# Editing a minibinder against a Haloarchaeobius DUF7344 protein

A tryptophan, the largest side chain at the site, lay among the helices and loops of the target, a DUF7344 domain-containing protein from Haloarchaeobius. The binder was a 63-residue helical miniprotein. All structures and binding outcomes here came from prediction, and none was measured.

Target sequence (possibly one domain of the protein): MPRDRSDARADDAGGETTAAGLADDQLYRGLAATERRRVLYALLTVGPATAQQLATVLAGWQAGDSGRLVTAEQREELLTELVHVHLPLLDETGLVVRERPSSDIEIGPLDPRVRQLVRDSIAAEAAEE

Starting binder: SIRELIEEGLRRVRATKDPEKRFLLAGEVGYELAYLARDDPEAWEAVRRAFSEEFSRMIREGQ

Predicted complex (target, then binder):
Amino acid sequence: MPRDRSDARADDAGGETTAAGLADDQLYRGLAATERRRVLYALLTVGPATAQQLATVLAGWQAGDSGRLVTAEQREELLTELVHVHLPLLDETGLVVRERPSSDIEIGPLDPRVRQLVRDSIAAEAAEE
Amino acid sequence: SIRELIEEGLRRVRATKDPEKRFLLAGEVGYELAYLARDDPEAWEAVRRAFSEEFSRMIREGQ
């Protein structure tokens, strides 16, 4: 008696996980900073965006956080960190894609459960404010 | 007044039909108003509260 869909999906590593994203340590490297989770959420919400658009959105979002002042210097610092730290890490981990360094940043190919994890993480952060 | 600017900014955000553009605009307006209010703690708190609520609403509606 053949196993129906289980055998056809054995290359999914045969576990309860439906996609390699949740079992991938690289995912959790990408998710280990609030800024990166917010970048992913923004891309899931708005689609392709430039680094400057992401920095402005994150700066405005941080203005809603308790206890955080937003200045022009802090927006520039956020943009610098985004360009030099966060986007390269997100690109390296496969969570975002860009065709060229100057191209719009797009959300990478993510398992639906990974997409939901990002959304749930952000919803949990909003509830703690 | 900063209250009038906050109300005007929220009106612009809520009038934006495209959820993608609305989220981007909320970030831009929130940043602009927080910058304008940066030296006035009461004004800053009003901006912070208003845009905290707006982002929470958008996050809830996008879930």

That tryptophan was target W61. At the start, it touched F23 on binder helix 2 and F55 and I59 on binder helix 3. Each mutant was made from, and compared with, the best design so far, called the baseline.

## G62→W

G62→W lowered binding to the target, per the model. Binder G62, near the end of helix 3, had made no lasting target contact, and with tryptophan there the complex could not be placed reliably. The bulky ring may have been hard to accommodate, but no contacts showed why. The edit was dropped.

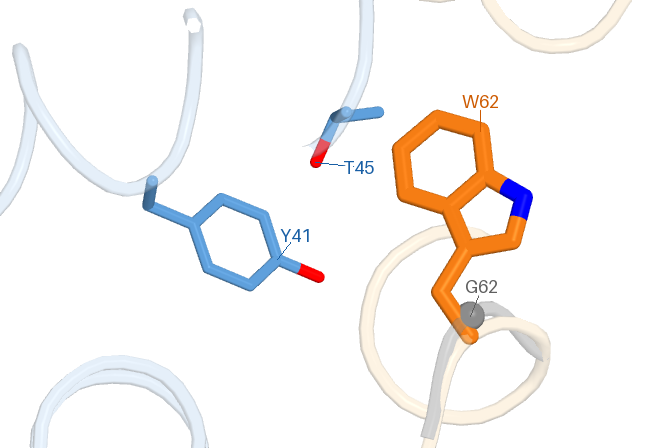
G62→W near target Y41 and T45, with the old side chain gray, the new one orange and target residues blue. The close-ups each come from a single predicted structure, whose polar contacts are dashed; the discussion ignores those that don't recur across predictions.

## W44→R

W44→R rendered the binder far more potent in predicted binding. On helix 3, tryptophan had rested against target R68 and L69, whereas arginine touched only L69. Binder A34 also gained contact with target V70. Replacing the rigid ring with a flexible chain perhaps let the binder settle closer to this loop. This mutant became the baseline.

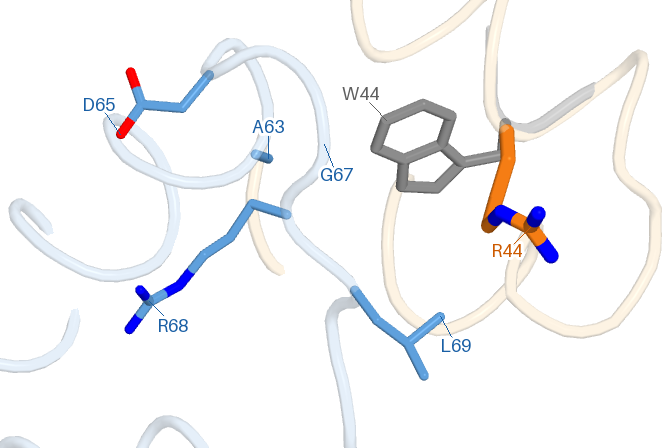
W44→R beside target A63, D65, G67, R68 and L69.

## S56→P

The S56→P mutant seemed to bind about as strongly as the baseline in the prediction. Serine on helix 3 had grazed target A126 and E129. Proline sat against A126, while binder I59 lost its contact with that residue. Proline usually strains a helix, yet no net cost appeared. Serine stayed.

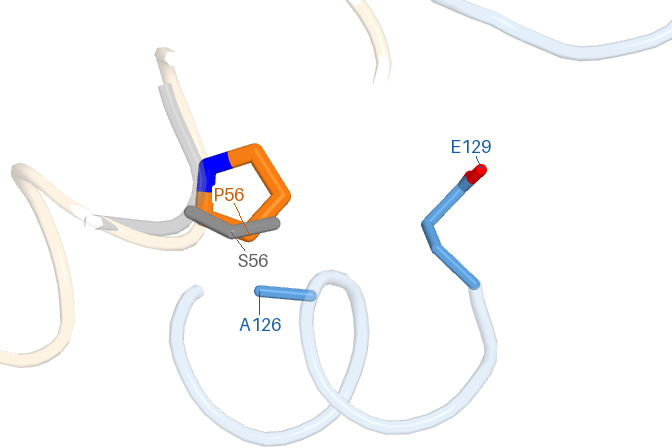
S56→P beside target A126 and E129.

## E28→S and I59→Y

Introducing E28→S and I59→Y sharply lowered predicted binding. Binder E28, on helix 2, had touched target T56, while I59 had nestled among target Y41, W61, I122, A123 and A126. The mutant had no dependable bound position. Tyrosine may have been too large for that hydrophobic patch, but neither edit was tested alone. Both were discarded.

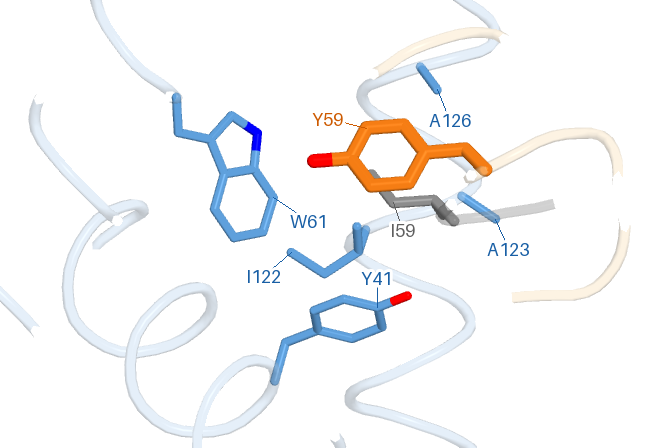
I59→Y among target Y41, W61, I122, A123 and A126.

## F55→I

For the F55→I mutant, predicted affinity fell far below the baseline. The phenylalanine on helix 3 had lain against target G60 and W61, and without it the model found no convincing arrangement. Glycine leaves room for a flat ring to approach the backbone, a fit that shorter, β-branched isoleucine probably could not reproduce. F55 was retained.

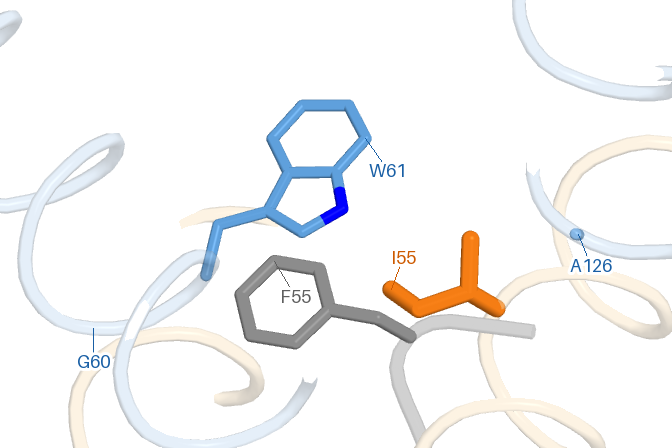
F55→I beside target G60, W61 and A126.

## E20→R and S56→A

With E20→R and S56→A, binding rose, per the model. Arginine on binder helix 2 touched target V46, as glutamate had. Alanine on helix 3 still brushed target A126 but no longer E129, and binder R48 gained a hydrogen bond to the backbone of target G64. Added positive charge may have suited this acidic target, and alanine favors helices, but their contributions could not be separated. Both edits entered the baseline.

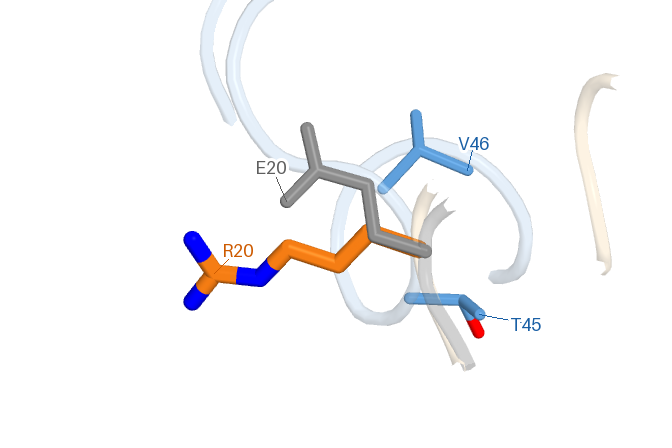
E20→R beside target T45 and V46.

## R20→M and I59→R

R20→M with I59→R left the binder far less potent in modelled binding. Binder R20 had met target V46, and I59 had filled the patch around target W61 and I122. The mutant could not be docked with confidence. Burying a charge there would plausibly be costly, although methionine may have contributed. Neither edit was kept.

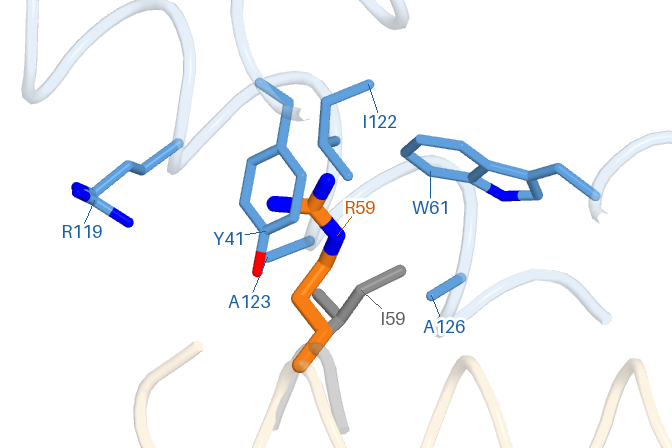
I59→R, laid onto the earlier design's pose, among target Y41, W61, R119, I122, A123 and A126.

## Y31→R

The Y31→R mutant appeared to bind less strongly than the baseline in the model. Tyrosine on helix 2 had contacted target A59 and R75. Arginine kept both and added T56, but brought its positive charge close to R75, which likely caused repulsion. Binder R48 also lost its hydrogen bond to target G64. Tyrosine remained.

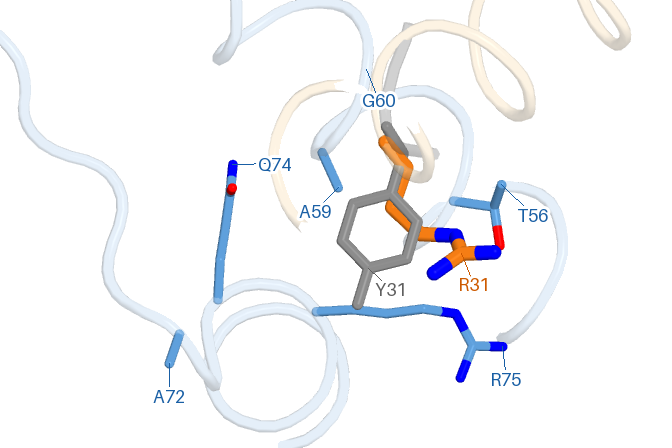
Y31→R near target T56, A59, G60, A72, Q74 and R75.

## R38→E and R48→E

Introducing R38→E and R48→E greatly reduced computed binding. Binder position 38, on helix 2, went from skimming target V70 to skimming V70 and T71. On helix 3, E48 still touched target G64 and D65, but traded the G64 hydrogen bond for bonds to the backbone and side chain of S66. Binder Y31 also reached target V70.

The added contacts did not account for the loss. Negative charge beside target D65 might have, though the two reversals were not separated. Both arginines stayed.

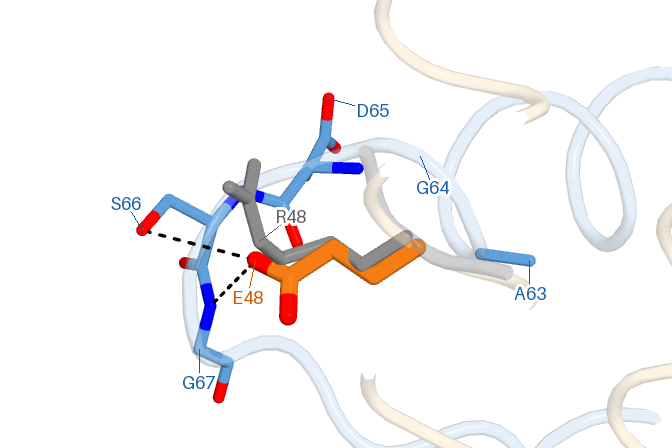
R48→E beside target A63, G64, D65, S66 and G67.

## F51→I

For the F51→I mutant, predicted affinity rose. Phenylalanine on helix 3 had scarcely reached target G64, whereas isoleucine fitted against both A63 and G64. The compact side chain apparently suited these small residues better.

Binder Y31 gained target V70. The improvement came even though binder E28 left target T56, binder Y35 left target A72, and binder R48 lost its hydrogen bond to G64. This mutant became the baseline.

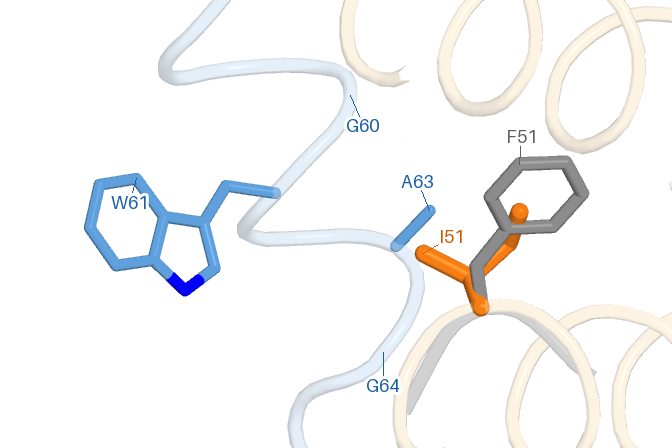
F51→I beside target G60, W61, A63 and G64.

## S52→G

With S52→G, binding held steady, per the model. Serine on helix 3 had leaned on target G64, which glycine only grazed, while binder F55 regained contact with target G60. The serine side chain therefore seemed to contribute little. The baseline was unchanged.

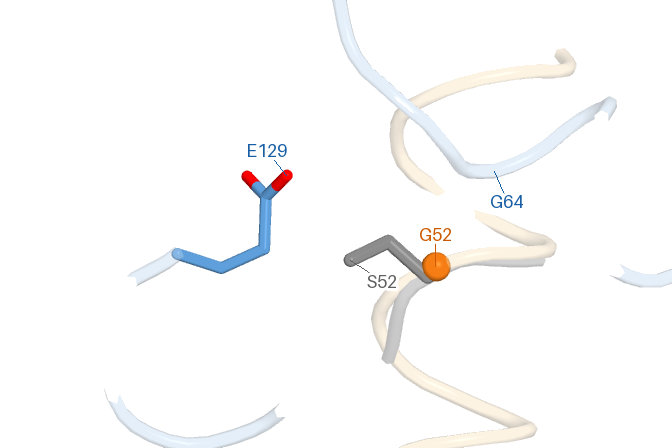
S52→G near target G64 and E129.

## Y31→F

Y31→F rendered the binder neither more nor less potent in predicted binding. Phenylalanine on helix 2 kept target A59, V70 and R75, gave up T56 and picked up T71 and A72. Alongside the arginine result, this suggested that an uncharged ring mattered more than the hydroxyl. The edit was not adopted.

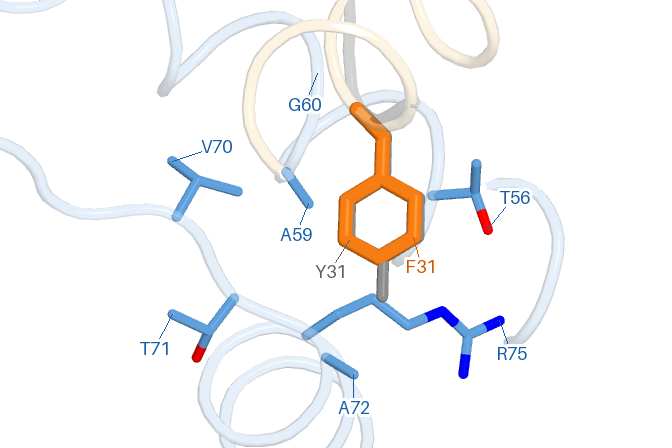
Y31→F among target T56, A59, G60, V70, T71, A72 and R75.

## F55→L

The F55→L mutant seemed to bind less strongly than the baseline, as modelled. Leucine on helix 3 touched target W61 just as phenylalanine had, and binder E28 regained target T56, so the contacts alone did not explain the drop. With isoleucine also disfavored, an aromatic ring probably suited the tryptophan better than an aliphatic chain. F55 stayed.

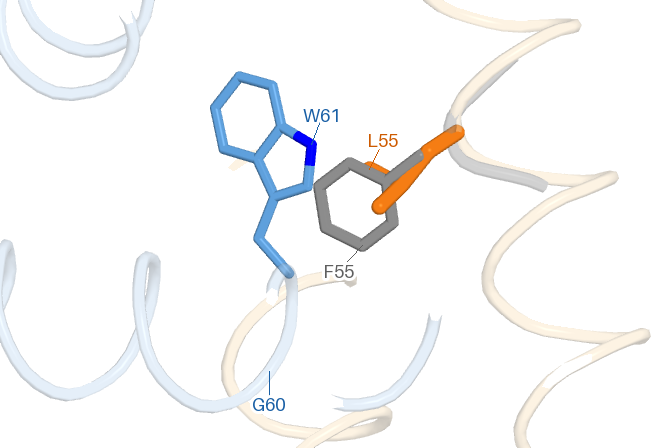
F55→L beside target G60 and W61.

## F23→I

Introducing F23→I lowered predicted binding. Phenylalanine on helix 2 had occupied a pocket lined by target Y41, A42, T45, V46, V57 and W61. Isoleucine reached only Y41 and V57, probably leaving the pocket underfilled. A new contact between binder F55 and target G60 did not compensate, and the edit was dropped.

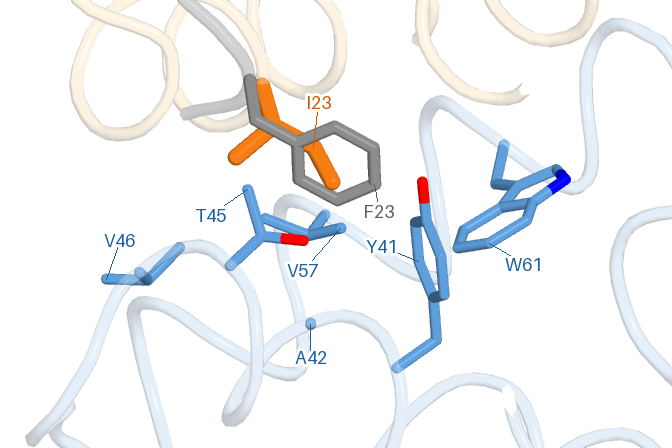
F23→I among target Y41, A42, T45, V46, V57 and W61.

## E7→R

For the E7→R mutant, computed affinity stayed level. On binder helix 1, neither side chain made a persistent target contact, so the charge reversal was presumably too remote to matter. It was not carried forward.

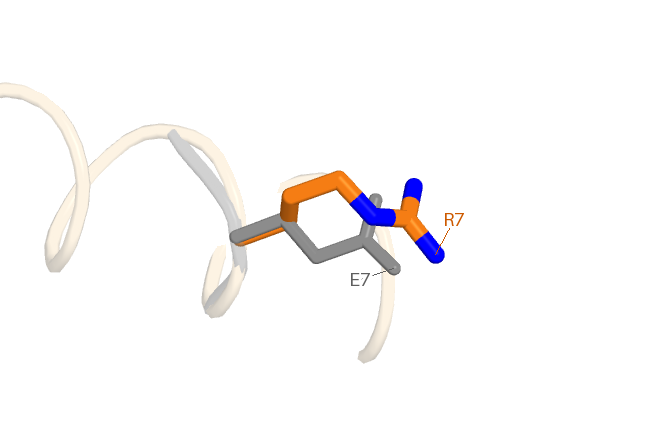
E7→R, with no target residue close enough to be drawn.

## A34→E

With A34→E, binding dropped steeply, per the model. Alanine on helix 2 had sat against target V70. Glutamate reached A63 and L69 as well, while binder I51 lost target A63. The longer, charged side chain likely crowded a snug, nonpolar spot. Alanine was retained.

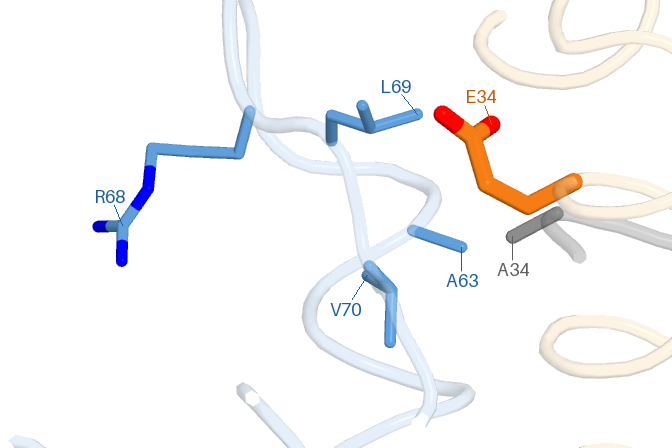
A34→E beside target A63, R68, L69 and V70.

## The final design

The best design overall was the F51→I mutant, which also carried W44→R, E20→R and S56→A. It was predicted to bind far better than the starting binder, with a confidently modelled interface.

Final binder: SIRELIEEGLRRVRATKDPRKRFLLAGEVGYELAYLARDDPEAREAVRRAISEEFARMIREGQ

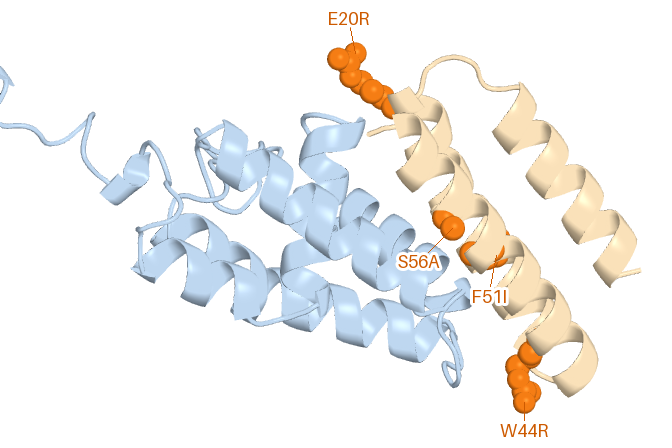
The final complex, with the target pale blue, the binder pale orange and side chains that differ from the start shown as orange spheres.

## What the target wanted

The predictions favored a hydrophobic core around target W61, with phenylalanine at binder positions 23 and 55. Isoleucine at 59 completed that core, although its tyrosine and arginine replacements were only tried in paired edits. Around target A63, G64 and V70, they favored modest nonpolar side chains: alanine at binder 34 and isoleucine at 51. Binder 31 suited tyrosine or phenylalanine beside target R75.

At the edges, arginine was strongly preferred to tryptophan at binder 44, and R20 with A56 was favored as a pair. Binder positions 7, 52 and 56 tolerated the changes tried.

The predictions argued against aliphatic replacements at binder 23 or 55, arginine at 31, tryptophan at 62, and glutamate at 34 or at 38 and 48 together. Extra contacts did not help when they brought charge to an unsuitable part of the target.